# A nanobody against a stress-response A/B barrel protein

The surface covered by this nanobody ran across a helical region and an adjoining strand of a stress-response A/B barrel domain-containing protein from Rhodotorula. All structures and binding effects were predicted by computation, and none was measured experimentally.

Target sequence: MAPITHVLSFKFKESTSDAEKHLLASSMMALQDQCLLPDSNTKYLTVTGGKNNSPETFHKGFDCTFVVQFDEKDRQYYLDTDPAHQKFKELVGPHVDDIFVFDFTPGVF

Starting nanobody: QVKLQQSGGGLVQPGGSLRLSCAASESFNIFDVMGWYRQAPGNQRELVATITYKGRTKYADSVKGRFTISRDNAKNTVYLQMNNLEPGDTAVYYCNLNLGGSRDDEYNYWGQGTQVTVSS

Predicted complex (target, then binder):
């Protein structure tokens, strides 16, 4: 099984309150428990993340980053179909000004 | 439920220009991708151009330099400016809204189609 690391960062709109940012971040973290494979009804991914606290100026204005890990075989289901993930995109989309997404296989350059 | 209303199109001579418009019934967000596809009789629907919420574009090789996709987020509208039209551009053009980058039919919306005909 080939793991994929899926990195996602959000730049929130200025109009997005701190309470909204917290709710949205919590909702992203909750995908770990809510995203289930359709046939087995089992969890298939992990989520970690946090608010930017780097002192460096290279963050390009992004506010928070999440790291999702799943097997390569499950990626298309996560991206295209998983109803918890699609619901989350509907929830967060209106509050976000920009996103960064980057996938990699650990150790492959 | 998103509805896409297309306008523009018609008959034009080779070398001519047309502008297609597509208005969405709901506001776009960062995850949405708008696009134009076309289908000539007897062929499969093919990609013409896409544009992201932030304005990043992609074009089919056959239209690069002649077609320009653009968007107006305030009007929830995407445009296709088609210059230097050729007979091979004759097709029904379809606006597409892709929610969240998903390839599933459930997350892709299509306009009603508009005919573009390039002939002398």
């Amino acid at each position: 099984m080939a793991p994929i690391t899926h990195v996602l960062s959000f730049k929130f709109k200025e109009s997005t309150s701190d309470a909204e940012k917290h709710l949205l971040a919590s909702s992203m973290m909750a995908l770990q428990d809510q995203c289930l494979l359709p046939d087995s009804n089992t969890k298939y991914l992990t989520v970690t993340g946090g608010k930017n606290n780097s002192p460096e100026t290279f963050h390009k204005g992004f506010d928070c980053t999440f790291v999702v890990q799943f097997d390569e075989k499950d990626r298309q289901y996560y991206l295209d179909t998983d109803p918890a993930h699609q619901k989350f995109k509907e929830l967060v989309g209106p509050h976000v000004d920009d996103i960064f997404v980057f996938d990699f296989t650990p150790g492959v350059f | 439920q998103v509805k896409l209303q297309q306008s523009g199109g018609g008959l034009v001579q080779p070398g001519g220009s047309l502008r297609l418009s597509c208005a969405a019934s709901e506001s776009f967000n960062i995850f949405d991708v708008m696009g134009w596809y076309r289908q000539a009789p007897g062929n499969q629907r093919e990609l013409v151009a896409t544009i992201t919420y932030k304005g990043r574009t992609k074009y089919a090789d056959s239209v690069k330099g002649r077609f320009t996709i653009s968007r107006d987020n305030a009007k929830n509208t995407v445009y296709l400016q088609m210059n230097n039209l050729e007979p091979g551009d004759t097709a029904v053009y379809y606006c597409n809204l892709n929610l969240g980058g998903s390839r599933d039919d459930e997350y892709n919306y299509w306009g009603q189609g508009t005919q573009v005909t390039v002939s002398s």

Residues are numbered sequentially along each chain, without an antibody numbering scheme. The nanobody's CDR1 lay against target residues from Lys89 to Ile99, CDR2 reached the strand at Asp97 and Asp98, and CDR3 met the helical residues Asp80, Thr81, Gln86 and Lys89. Every substitution was made in the nanobody, and each variant was built on and compared with the baseline, the best design up to that point.

## The CDR loops across the helices and strand

Phe31Leu + Ser102Arg + Tyr107Trp was predicted to destabilize the complex severely. In CDR1, Phe31 had nestled among the target's Phe10, Lys89, Val92, Gly93 and Ile99, a largely nonpolar site suited to an aromatic ring. In CDR3, Ser102 had hydrogen-bonded to the backbone of target Asp80, and Tyr107 had rested on Gln86. No reliable binding arrangement emerged, so blame could not be assigned.

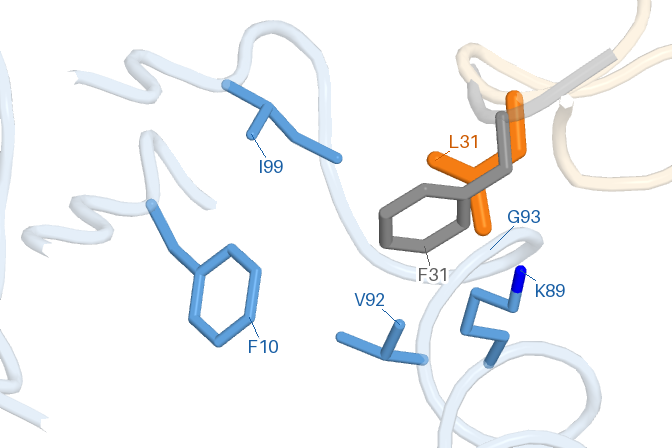
Phe31Leu near target Phe10, Val92 and Ile99, with the old side chain gray, the new one orange and target residues blue. Here and below, any dashes link polar atoms that lie close in one sampled model; the text counts only contacts that most of the models share.

Phe31Tyr + Gly100Ser + Tyr107Phe was predicted to bind worse. It added a hydroxyl at the nonpolar site, removed one beside target Gln86, and gave a side chain to Gly100, whose backbone had hydrogen-bonded to target Lys89. Although conservative, these changes together left the binding mode uncertain.

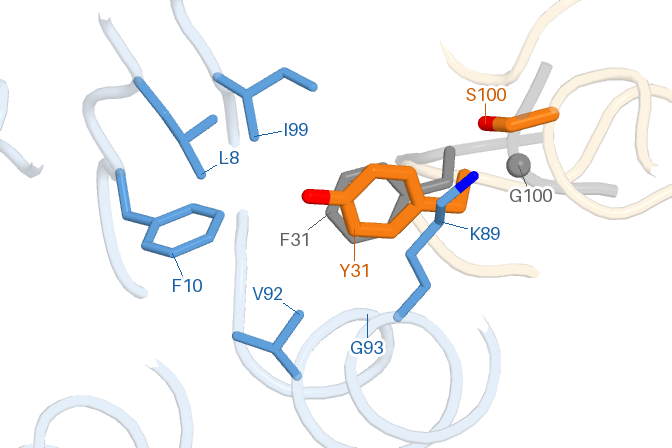
Phe31Tyr and Gly100Ser with target Leu8, Phe10, Lys89, Val92 and Ile99.

For Asn29Ser + Arg103Leu + Tyr107Val, the predicted effect was strongly negative, and the nanobody could not be placed reliably. Asn29 had touched target Gly93, while Arg103 had lain against Asp80 and bonded to it through its own backbone. Leucine removed a positive charge beside that acid, and valine shortened the side chain facing Gln86.

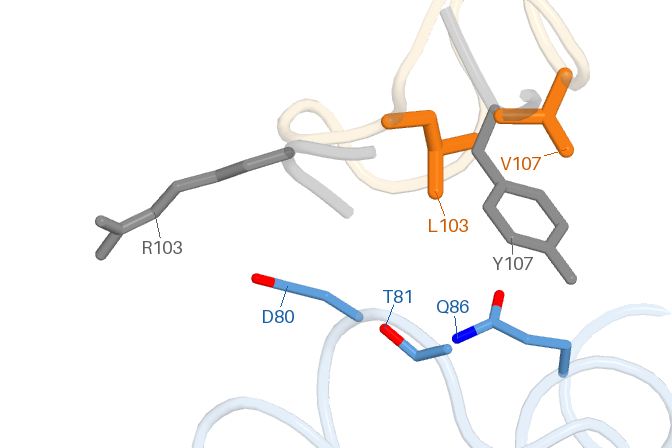
Arg103Leu and Tyr107Val with target Asp80, Thr81 and Gln86.

Asn29Thr + Lys54Tyr + Asp104His left predicted binding essentially unchanged. Thr29 touched target Pro94 as well as Gly93. In CDR2, Tyr54 hydrogen-bonded to target Asp98, replacing lysine's bond to the Asp97 backbone. His104 removed a negative charge near target Asp80 and bonded to the Thr81 backbone. However, the nanobody's Ser102 and Arg103 lost their hydrogen bonds to Asp80, and Ser102 turned to Gln86. Gains and losses may have cancelled, and the baseline stayed.

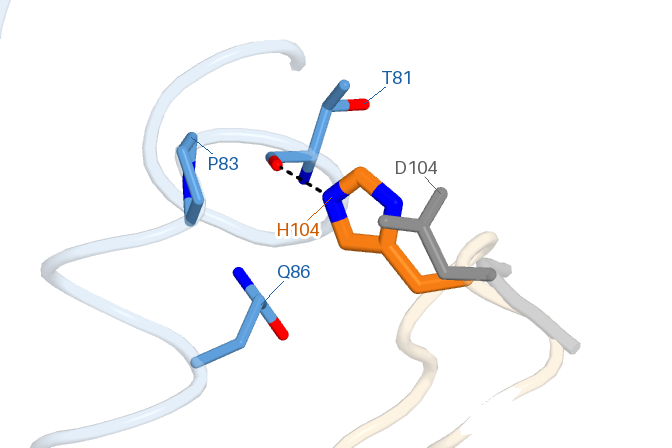
Asp104His near target Thr81, Pro83 and Gln86, with the old binder laid onto the new pose.

## CDR3 and the surface around target Asp80 and Gln86

Tyr107Val alone was far inferior by the score and gave no dependable model of the complex. A short, branched side chain probably could not replace the broad ring against target Gln86. This substitution could by itself have accounted for the decline of the earlier variant containing it.

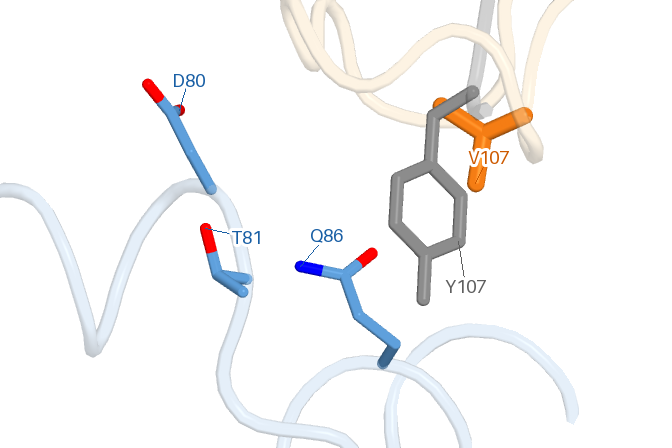
Tyr107Val with target Asp80, Thr81 and Gln86.

Asn98Lys was predicted to stabilize the complex and became the baseline. Neither side chain at this CDR3 position contacted the target consistently, so the effect appeared indirect. The nanobody's Tyr107 gained packing against target Thr81 and a hydrogen bond to its backbone, while Asp104 no longer faced the like charge of target Asp80. Lysine may have reshaped the loop or offset its negative charge.

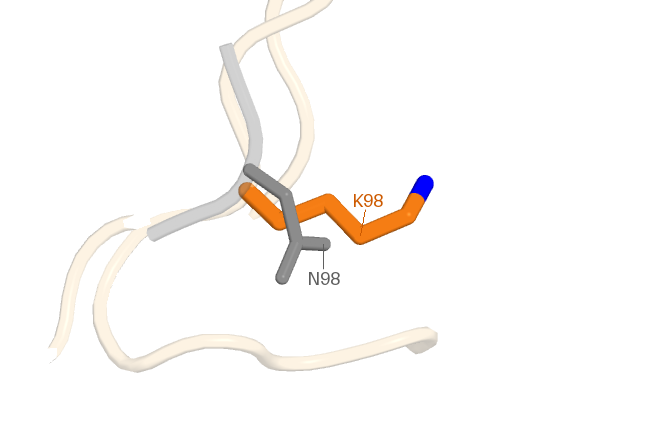
Asn98Lys, with no target residue close enough to be drawn.

Lys54Tyr + Arg103Asn + Tyr107Lys was predicted to bind much worse, with no trustworthy placement. It replaced the lysine bonded to the target's Asp97 backbone, the arginine that now formed a salt bridge with Asp80, and the ring spanning Thr81 and Gln86. Tyr54 had appeared in a neutral variant, which cast more suspicion on the CDR3 changes.

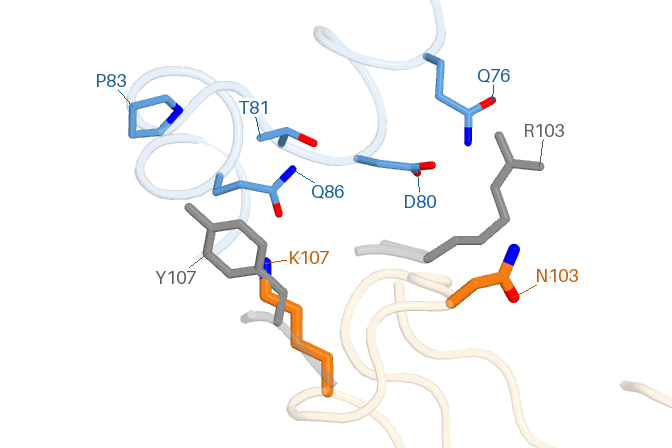
Tyr107Lys and Arg103Asn with target Asp80, Thr81 and Gln86.

Gly100Tyr had a strongly negative predicted effect, although its backbone bond to target Lys89 survived. The nanobody's Ser102 left Asp80 for Gln86, Tyr107 gained contact with Glu90, and Lys54 lost its bond to the Asp97 backbone. In this baseline, replacing flexible glycine apparently shifted the fit at a net cost.

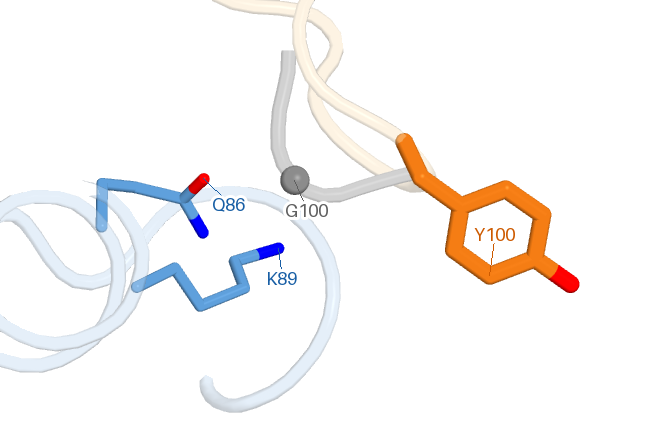
Gly100Tyr with target Gln86 and Lys89.

## Contacts along the strand and around target Lys89

Ile30Pro + Ser102Asp + Arg103Lys was predicted to destabilize the complex greatly and yielded no convincing arrangement. Ile30 had supplied nonpolar contact with the target's Val96 and Ile99, and proline would also constrain the CDR1 backbone. Aspartate put a negative charge where serine had met target Asp80, while lysine kept arginine's charge but not its shape. Any of these could have contributed.

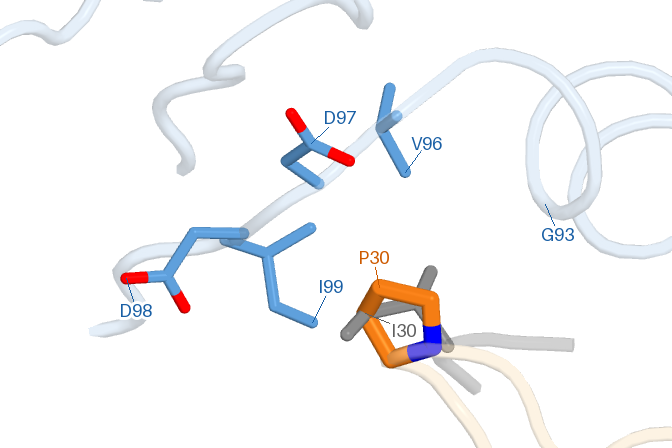
Ile30Pro with target Gly93, Val96, Asp98 and Ile99.

Gly100Asp was inferior by the score. It retained the backbone bond to target Lys89 but formed no salt bridge with it. The nanobody's Asn29 and Ile30 gained hydrogen bonds to the target backbone, and Lys54 traded its Asp97 bond for a salt bridge with Asp98. These gains apparently did not offset the losses, which included Ser102's hold on target Asp80.

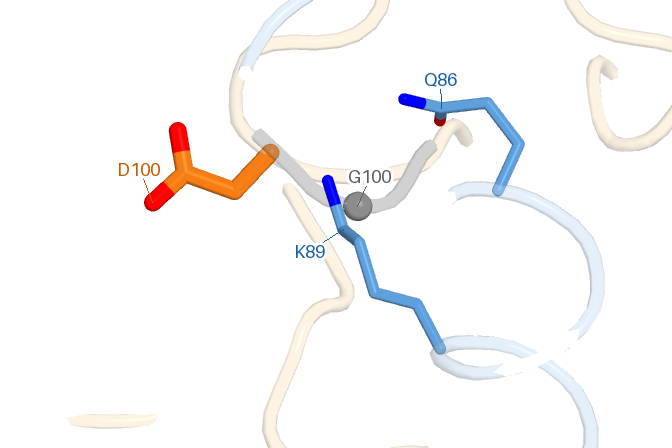
Gly100Asp with target Gln86 and Lys89.

Asp104Ser had a neutral predicted effect and was not carried forward. Serine still touched target Asp80 but gave up aspartate's packing and hydrogen bond with Thr81, suggesting that those contacts contributed little overall.

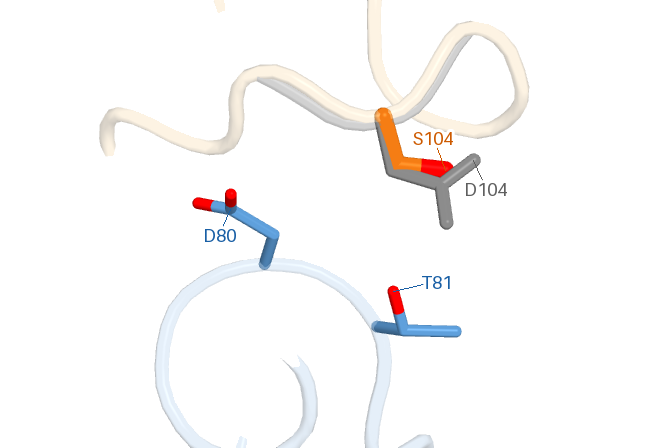
Asp104Ser with target Asp80 and Thr81.

Gly100Lys was predicted to bind far worse, leaving the nanobody's position unresolved. A positive side chain where the backbone had met target Lys89 may have added repulsion to the cost of losing glycine's flexibility.

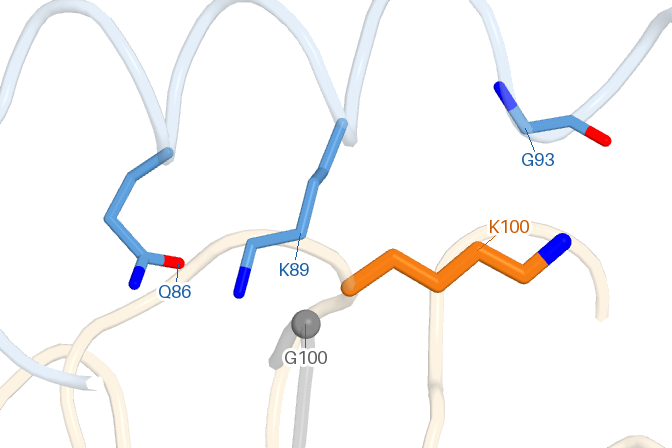
Gly100Lys near target Gln86, Lys89 and Gly93, with the variant laid onto the earlier design's pose.

## CDR1 and CDR3 along the helical face

Phe28Val + Gly100Tyr + Asp104Ser was superior by the score and became the baseline. Position 28 in CDR1 had no persistent target contact before or after, Tyr100 kept the backbone bond to target Lys89, and Ser104 only grazed Asp80. The nanobody's Asn29 gained contact with Pro94, Leu99 with Gln86, and Lys54 formed a salt bridge with Asp98. Ile30's contact with target Val96 was lost, as were the bonds from Lys54 and Ser102 to the target backbone.

Gly100Tyr alone had been strongly unfavorable and Asp104Ser neutral, while Phe28Val was never tested separately. The gain therefore belonged to the combination, and the contacts did not fully explain it.

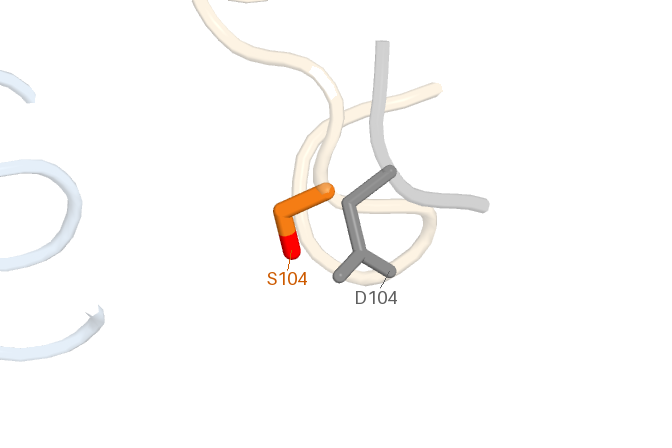
Asp104Ser, with the old binder laid onto the new pose and no target residue close enough to be drawn.

The predicted effect of Leu99Phe + Tyr100Phe + Ser102Asp was sharply negative, and no clear binding mode remained. Leu99 had fitted against the target's Gln86 and Lys89, where a ring might be crowded. Position 100 lost a hydroxyl, and a charge replaced the serine now hydrogen-bonded to target Gln86. Their separate effects were unknown.

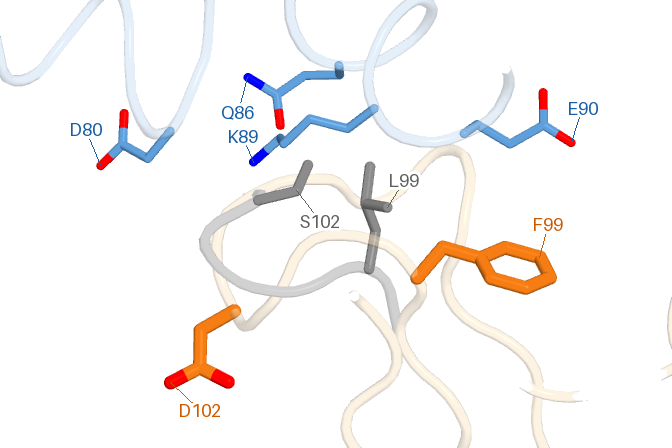
Ser102Asp and Leu99Phe near target Asp80, Gln86, Lys89 and Glu90, with the variant laid onto the earlier design's pose.

Tyr107Asn was predicted to destabilize the complex markedly, again without a reliable model. Tyrosine had lain across the target's Gln86 and Glu90. Polar asparagine fared poorly, as nonpolar valine had, suggesting that the ring's size and flat face mattered.

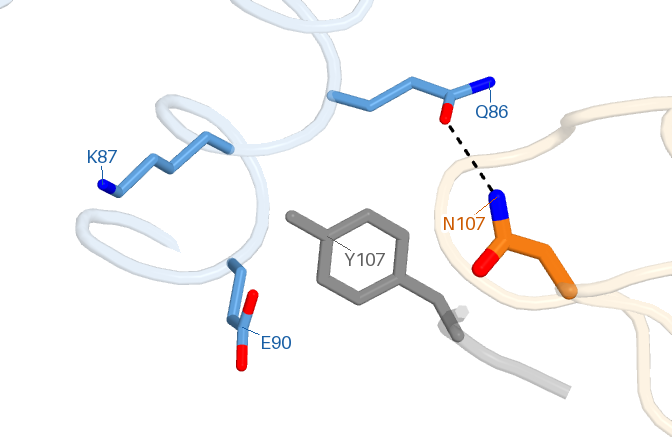
Tyr107Asn with target Gln86, Lys87 and Glu90.

Asn29Ala + Phe31His + Leu99Trp was far inferior by the score and could not be positioned with confidence. Alanine shortened the side chain touching target Gly93 and Pro94, histidine brought polarity beside Val92 and Ile99, and tryptophan added bulk where leucine had met Gln86 and Lys89. No single cause could be isolated.

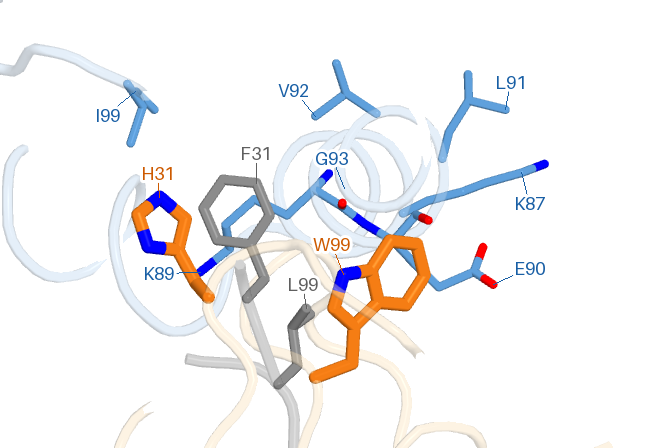
Leu99Trp and Phe31His near target Lys89, Glu90, Val92 and Ile99, with the variant laid onto the earlier design's pose.

## What the target surface favored

The best design carried Phe28Val + Asn98Lys + Gly100Tyr + Asp104Ser. It was predicted to bind far better than the starting nanobody, with moderate confidence in the modelled interface.

Final nanobody: QVKLQQSGGGLVQPGGSLRLSCAASESVNIFDVMGWYRQAPGNQRELVATITYKGRTKYADSVKGRFTISRDNAKNTVYLQMNNLEPGDTAVYYCNLKLYGSRSDEYNYWGQGTQVTVSS

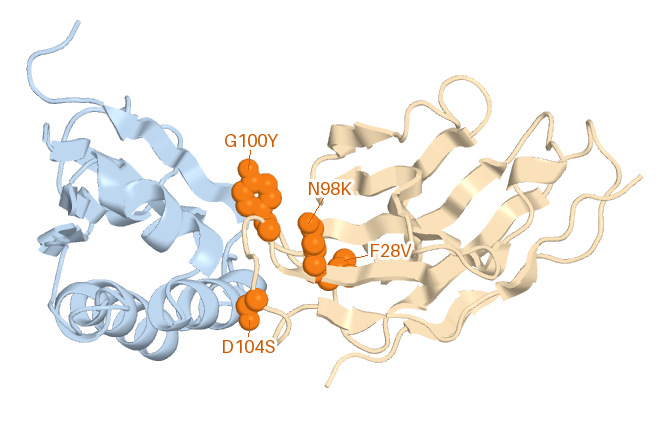
The whole final complex, with the target pale blue, the binder pale orange and side chains that differ from the start as orange spheres.

The predictions most clearly favored keeping the nanobody's Tyr107, a large aromatic against the target's Gln86 and Glu90, and having lysine at CDR3 position 98, outside the direct contacts. They also supported nonpolar Phe31 against target Val92 and Ile99, Leu99 against Gln86 and Lys89, small polar Ser102 bonding to Gln86, and Arg103 beside Asp80, although these four were only changed in combinations. At the strand, the best design paired Lys54 with target Asp98 and kept Ile30 against it.

The predictions argued against small side chains at nanobody position 107, charged ones at 100 and, less certainly, at 102. Position 100 bonded to target Lys89 through its backbone, and tyrosine there was favored only alongside Val28 and Ser104.